# Reshaping a minibinder against a plant FAS1 domain

A tyrosine on a loop is the landmark of our site, because both helices of the starting binder meet its ring. It belongs to our target, the FAS1 domain of fasciclin-like arabinogalactan protein 10 from Arabidopsis thaliana.

Here is the target: GVSNITGLLEKAGCKTFANLLVSSGVIKTFESTVEKGLTVFAPSDEAFKARGVPDLTNLTQAEVVSLLEYHALAEYKPKGSLKTNKDAISTLATNGAGKYDLTTSTSGDEVILHTGVGPSRLADTVVDETPVVIFTVDNVL

And here is the starting minibinder: GYWARMAEDYMADHHWEYYLLRLRFLRLRREGGRGALREAREIARRMAALLRNYRANIPYLRREARREARENRRTGRPN

The predicted pose of the binder on its target:
Amino acid sequence: GVSNITGLLEKAGCKTFANLLVSSGVIKTFESTVEKGLTVFAPSDEAFKARGVPDLTNLTQAEVVSLLEYHALAEYKPKGSLKTNKDAISTLATNGAGKYDLTTSTSGDEVILHTGVGPSRLADTVVDETPVVIFTVDNVL
Amino acid sequence: GYWARMAEDYMADHHWEYYLLRLRFLRLRREGGRGALREAREIARRMAALLRNYRANIPYLRREARREARENRRTGRPN
Repeated sequence: GVSNITGLLEKAGCKTFANLLVSSGVIKTFESTVEKGLTVFAPSDEAFKARGVPDLTNLTQAEVVSLLEYHALAEYKPKGSLKTNKDAISTLATNGAGKYDLTTSTSGDEVILHTGVGPSRLADTVVDETPVVIFTVDNVL
Repeated sequence: GYWARMAEDYMADHHWEYYLLRLRFLRLRREGGRGALREAREIARRMAALLRNYRANIPYLRREARREARENRRTGRPN
């Protein structure tokens, strides 16, 4: 299986996201979720530099955890499944909340994730090995 | 230009506030209890208002920025 999520993220240009996962402990939550299925939408380092993204050092521990968990699904949802998806998608952070779930749209072969912040394009597939898939995204969700 | 900066600043401020409110909402939902859930509902109302204001204002700012960009290209000035 996928045994080095943070290493893969670093190689894919998602070092900020990987470092946050480790320092917050959320990486352990991702690893424990793998058995049921895990989809990760990892913002690139460039995405974290965008204007309007909060300075994460000013967030509480619980807020950092919520942000990171917002970027993962407790199910294996490869690109094909995202392209045909019609329903709102619950993340680890929104699970049971009924609000602020992700929605999707397509533009040709591209998948666009929608939040209240704006669109985020599914860019690269870092790994797709059932039950884990990891994508990069070009905007923090 | 002036309008491009106005639009960028407005978008950045909106994104910043939306992120913070969403994070706070989700934290309160995780925390639970009547007080936290009541506060979460208040935040959801604030987020709805924030989105309404954004939708009302951003098209105007974008139109002005596009007008400015066209004028700058016509006169050779930077956008």

Every structure and every effect on binding that follows comes from computation, not from measurement. Each mutant is built on the best design so far, the incumbent, and compared with it.

## L20Y/R22M/R27H

We begin in helix 1 with L20Y/R22M/R27H, and predicted affinity is about the same. Tyr20 adds contact with target Leu59 and a hydrogen bond to the Asp55 backbone. Met22 still meets target Tyr70 and Tyr100 but loses arginine's bond to the Leu141 backbone, while His27 stays against target Ala62. Gains and losses may cancel, and we keep the starting design.

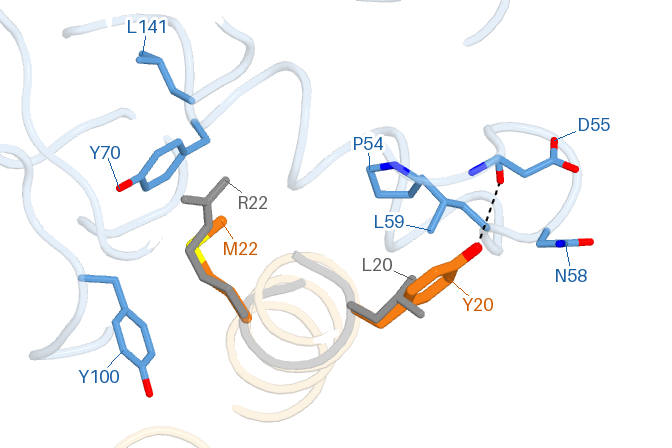
R22M and L20Y near target Pro54, Leu59, Tyr70 and Tyr100, with old side chains gray, new ones orange and target residues blue. Each close-up shows one of several predicted models, with close polar atoms joined by dashes; the description keeps to bonds found in a majority of the models.

## E8W

E8W probably makes a poorer predicted binder. Either side chain only grazes target Arg51. Further along helix 1, His15 and Trp16 lose hydrogen bonds to the target backbone, so any cost may be indirect.

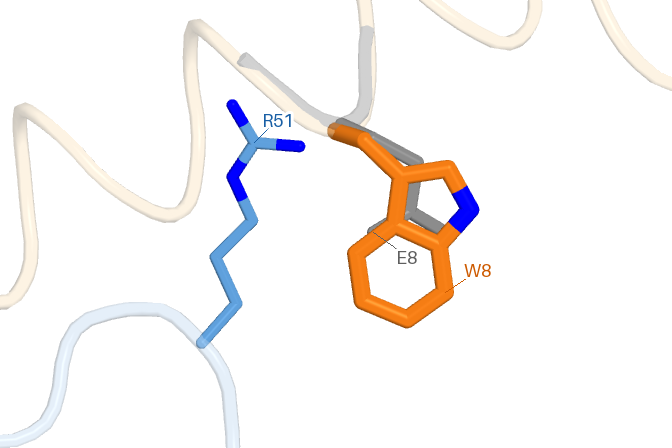
E8W beside target Arg51.

## R22S

With R22S, predicted affinity is far lower. Arg22 spans target Tyr70 and Tyr100 and bonds to the Leu141 backbone. Serine is presumably too short for either job, although the mutant cannot be placed reliably enough to check.

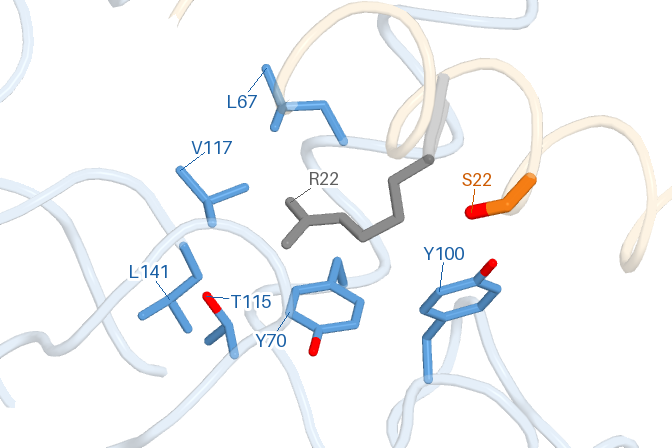
R22S with target Tyr70, Tyr100 and Leu141.

## W16Q/R22W/L23N

W16Q/R22W/L23N is a far poorer predicted binder. It sits differently, and none of the new residues holds a consistent contact. Gone are Trp16's packing against target Pro54, Arg22's against the target tyrosines, and Leu23's against target Leu59 and Leu67. We cannot single out one edit.

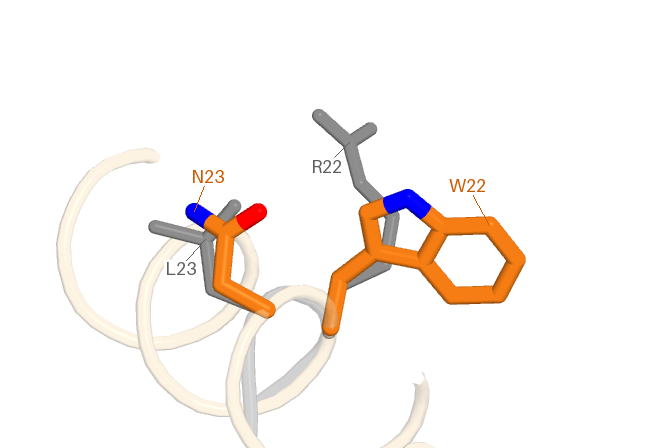
R22W and L23N, with the old binder laid onto the new pose.

## E64L

E64L, in helix 2, gives higher predicted affinity and joins the incumbent. Neither glutamate nor leucine touches the target consistently, so contacts do not explain this. Leucine might help the binder's own fold.

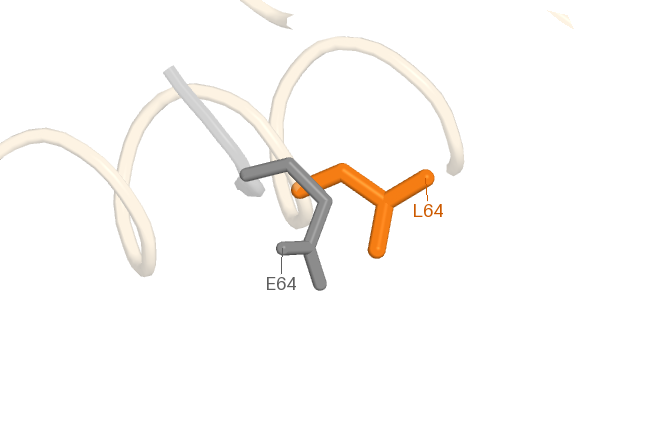
E64L on the binder.

## R30M

Predicted affinity is far lower after R30M. Arg30, in helix 1, forms a salt bridge with target Glu69, whereas uncharged methionine finds no lasting partner. Binder Leu23 and Leu26 also lose some packing, suggesting that a polar anchor steadies this stretch.

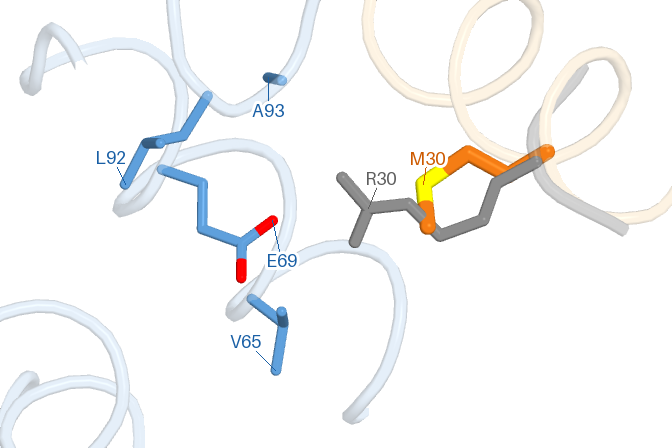
R30M near target Val65, Glu69 and Ala93.

## W16R

W16R leaves predicted affinity essentially unchanged, so the incumbent stays. Arginine gives up the ring's packing against target Gly52 and Pro54, keeps the main-chain bond to Gly52, and adds a hydrogen bond to the target's Arg51 backbone. It looks like an even trade.

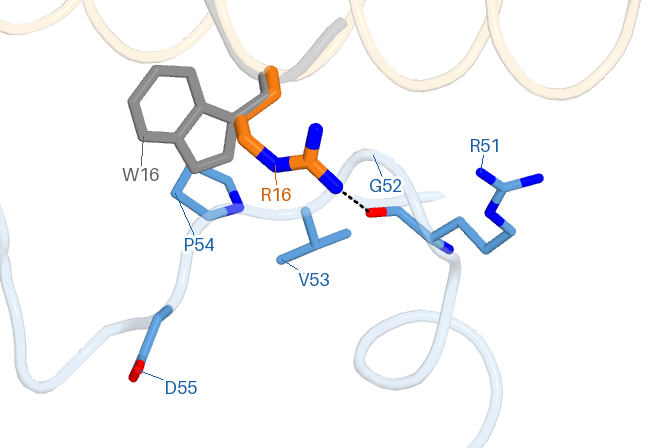
W16R along the target loop from Arg51 to Asp55.

## W16K

W16K yields a poorer predicted binder. Lysine keeps hold of target Gly52 but loses Pro54 without gaining arginine's bond to the Arg51 backbone. Positive charge alone apparently cannot replace the ring.

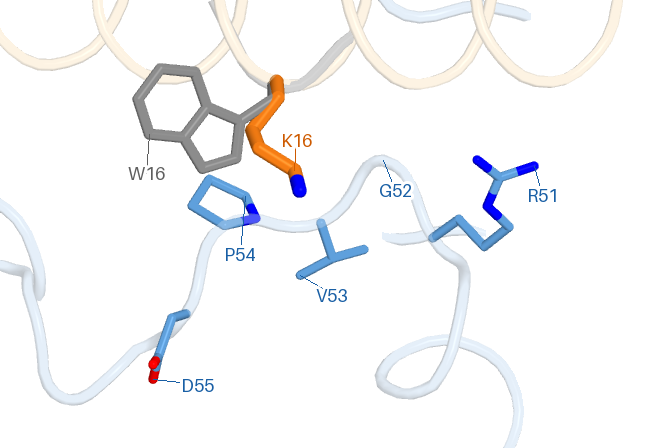
W16K along the target loop from Arg51 to Asp55.

## Y18F/L51Q/R62L

Y18F/L51Q/R62L makes little difference to predicted affinity and is not carried forward. Phe18 preserves packing against target Gly116 and Val117 but loses the hydrogen bond to the Gly116 backbone. Binder Gln51, in helix 2, bonds to that glycine where leucine merely packed, perhaps compensating. Binder position 62 has no settled contact either way.

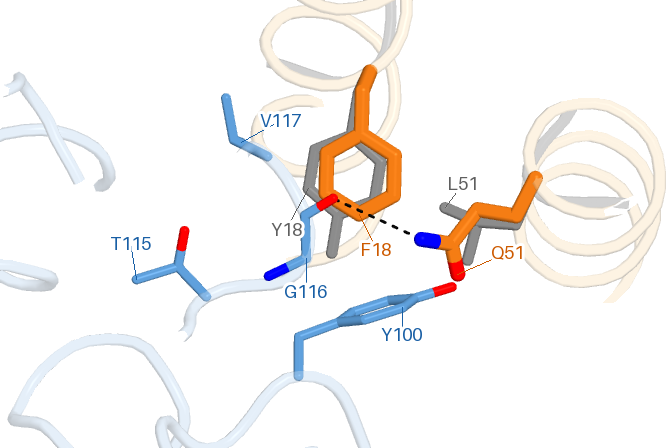
Y18F and L51Q near target Gly116 and Val117.

## H15Q/W16R/Y19I

H15Q/W16R/Y19I is a better predicted binder, and all three edits carry forward. Tyr19 had spread across the target from Gly52 to Leu141, bonding to the Val140 backbone; the smaller Ile19 touches just target Pro54 and Leu141.

Notice what happens next door. Gln15 exchanges histidine's bond to the target's Val117 backbone for bonds to Asn139 and that same Val140 backbone. Arg16 bonds to the target's Arg51 backbone, this time retaining the packing against Pro54. This mutant alone cannot divide the credit.

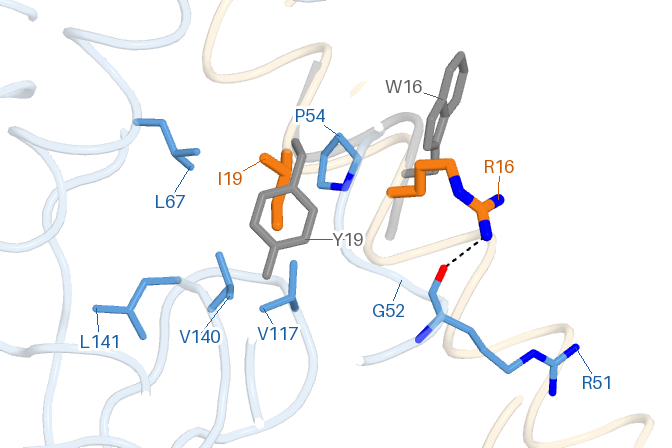
Y19I and W16R with target Arg51, Pro54, Val140 and Leu141.

## I19Y

Reverting with I19Y gives lower predicted affinity. Tyrosine regains its broad packing and its bond to target Val140, but binder Gln15 loses its bonds to target Asn139 and Val140. The two side chains seem to compete, so isoleucine may help by leaving glutamine room.

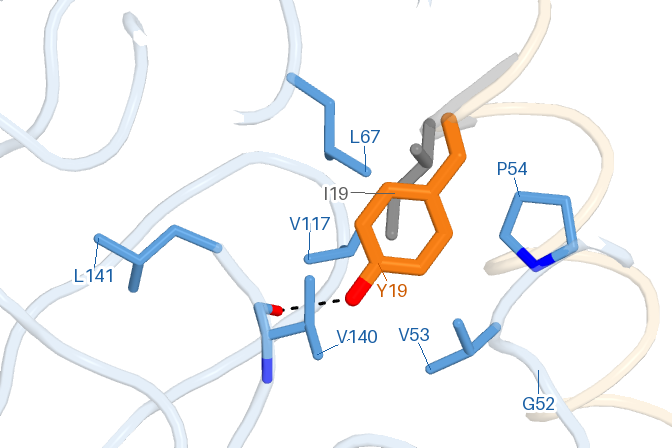
I19Y among target Pro54, Val117, Val140 and Leu141.

## H14S/R24H

For H14S/R24H, predicted affinity is far lower, and the binder lies differently. Ser14 lacks histidine's bond to the target's Gly116 backbone. Binder position 24, formerly just brushing target Glu63, now meets Tyr100, Thr115 and Val117. Those contacts belong to the new arrangement, which either edit might cause.

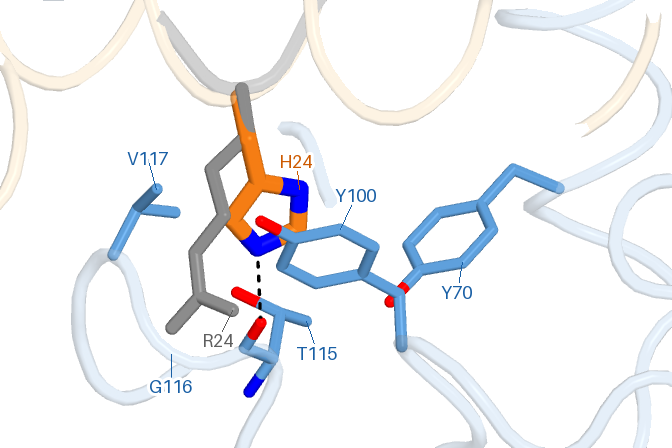
R24H near target Tyr100, Thr115 and Val117, with the old binder laid onto the new pose.

## F25Y/L26F

F25Y/L26F is a slightly better predicted binder and becomes the incumbent. Tyr25 lies against target Lys99 and Tyr100, as phenylalanine did. Phe26 keeps target Ala93 and Thr94, leaves Ser66, and reaches Tyr70 and Tyr100, plausible partners for an aromatic ring. Meanwhile, binder Arg30 trades its salt bridge for a hydrogen bond to target Ser66.

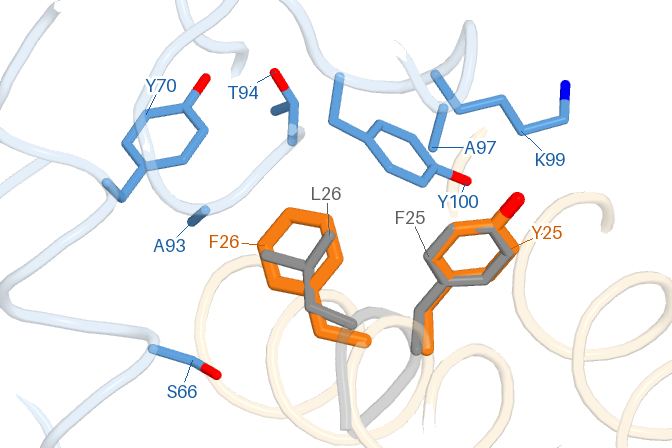
L26F and F25Y with target Tyr70, Ala93, Lys99 and Tyr100.

## F26L

Predicted affinity holds about level with F26L, and Phe26 stays. Leucine withdraws from the target tyrosines and returns to Ser66, still touching Ala93 and Thr94. We therefore cannot attribute the previous small gain to the extra aromatic contacts.

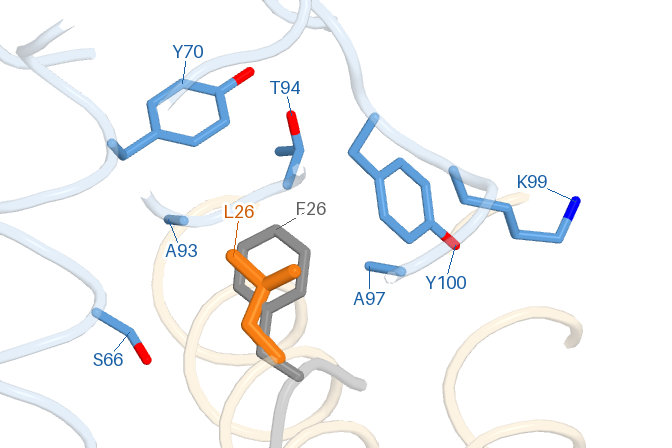
F26L with target Ser66, Tyr70, Ala93 and Thr94.

## Y18F/F26L

Y18F/F26L is a comparable predicted binder, so the incumbent stands. Phe18 keeps target Gly116 and adds Tyr100, while Leu26 retains Ala93 and Thr94 but loses the target tyrosines. Once again, the hydroxyl of binder Tyr18 looks dispensable.

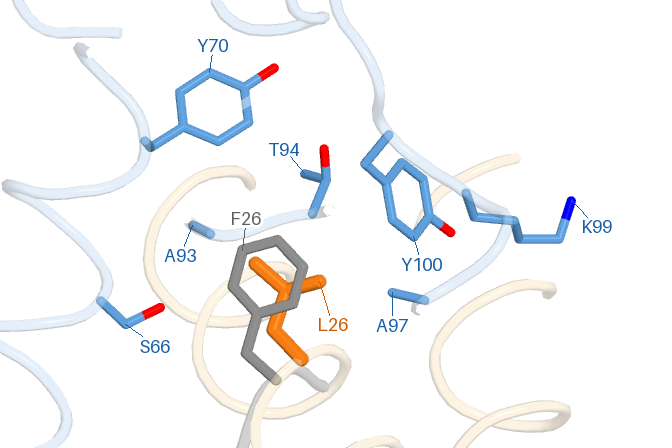
F26L near target Ala93, Thr94 and Tyr100.

## Q15V/Y25F/R62L

Q15V/Y25F/R62L has far lower predicted affinity, with no dependable placement on the target. Valine cannot reproduce glutamine's bonds to target Asn139 and Val140. That makes it a suspect, since Phe25 served in earlier incumbents and binder Arg62 only skims target Pro119, but the edits are not separated here.

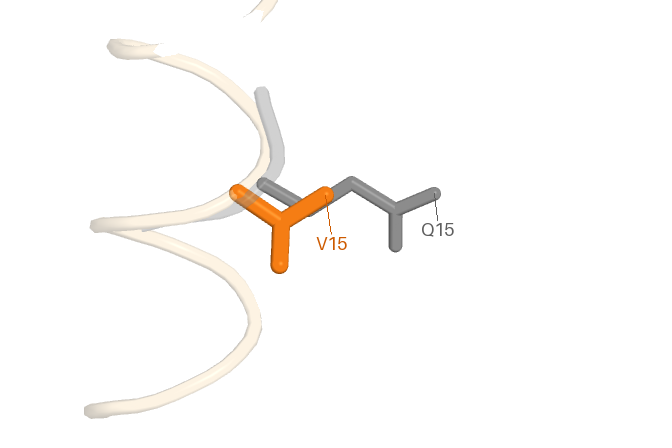
Q15V, with the old binder laid onto the new pose.

## Q15L

On its own, Q15L makes a poorer predicted binder. Leucine still rests against target Gly52 and Val117, but the hydrogen bonds to Asn139 and Val140 disappear. Filling this space is apparently less useful without the amide.

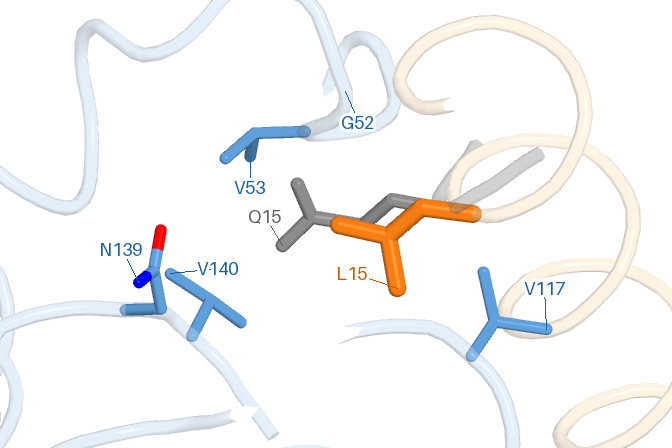
Q15L with target Gly52, Val117, Asn139 and Val140.

## A12T/A44I/M47Y

With A12T/A44I/M47Y, predicted affinity is far lower. Thr12 adds a hydrogen bond to target Arg51. In helix 2, Ile44 still touches target Lys99, and Tyr47 keeps target Tyr100 while bonding to the Thr115 backbone. However, binder His14 and Gln15 lose contact with target Val117, and His14 loses its Gly116 bond. The added bulk may nudge helix 1 out of place.

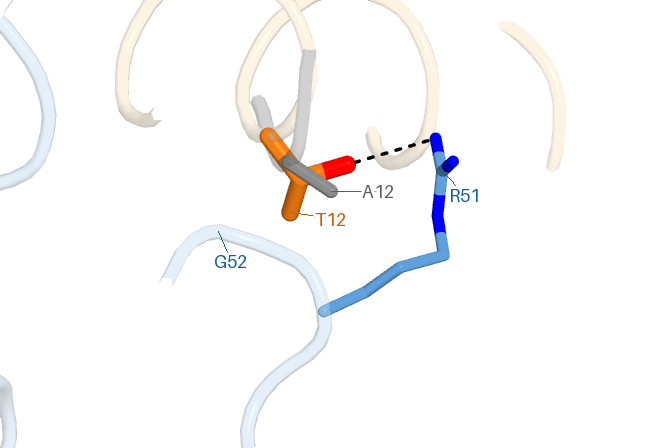
A12T beside target Arg51 and Gly52.

## H15Q/W16R/Y19I/F25Y/L26F/E64L together

Our overall best carries these edits and is a far better predicted binder than the start: GYWARMAEDYMADHQREYILLRLRYFRLRREGGRGALREAREIARRMAALLRNYRANIPYLRRLARREARENRRTGRPN

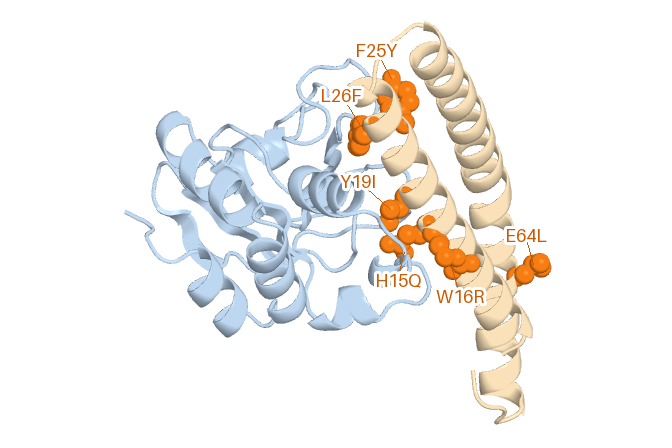
The whole final complex, with the target pale blue, the binder pale orange and side chains that differ from the start as orange spheres.

So what does this target want? The predictions favor a helix that combines hydrogen bonds to loop backbones with hydrophobic packing. At binder position 15, they favor glutamine reaching target Asn139 and Val140, paired with a compact isoleucine at 19. Position 16 accepts arginine or tryptophan beside target Gly52.

Binder position 22 appears to need a long, flexible side chain across target Tyr70 and Tyr100. Nearby, Leu23 sits against target Leu59 and Leu67, an aromatic ring at 25 meets target Lys99 and Tyr100, and leucine or phenylalanine at 26 covers target Ala93 and Thr94. Arginine is favored at binder position 30, within reach of target Glu69 or Ser66, and leucine at 64, for reasons the interface does not reveal.

The predictions argue against giving the binder an aliphatic residue at 15, lysine at 16, tyrosine at 19 alongside Gln15, serine at 22 or methionine at 30. They also disfavor enlarging 12, 44 and 47 together, even though that adds hydrogen bonds.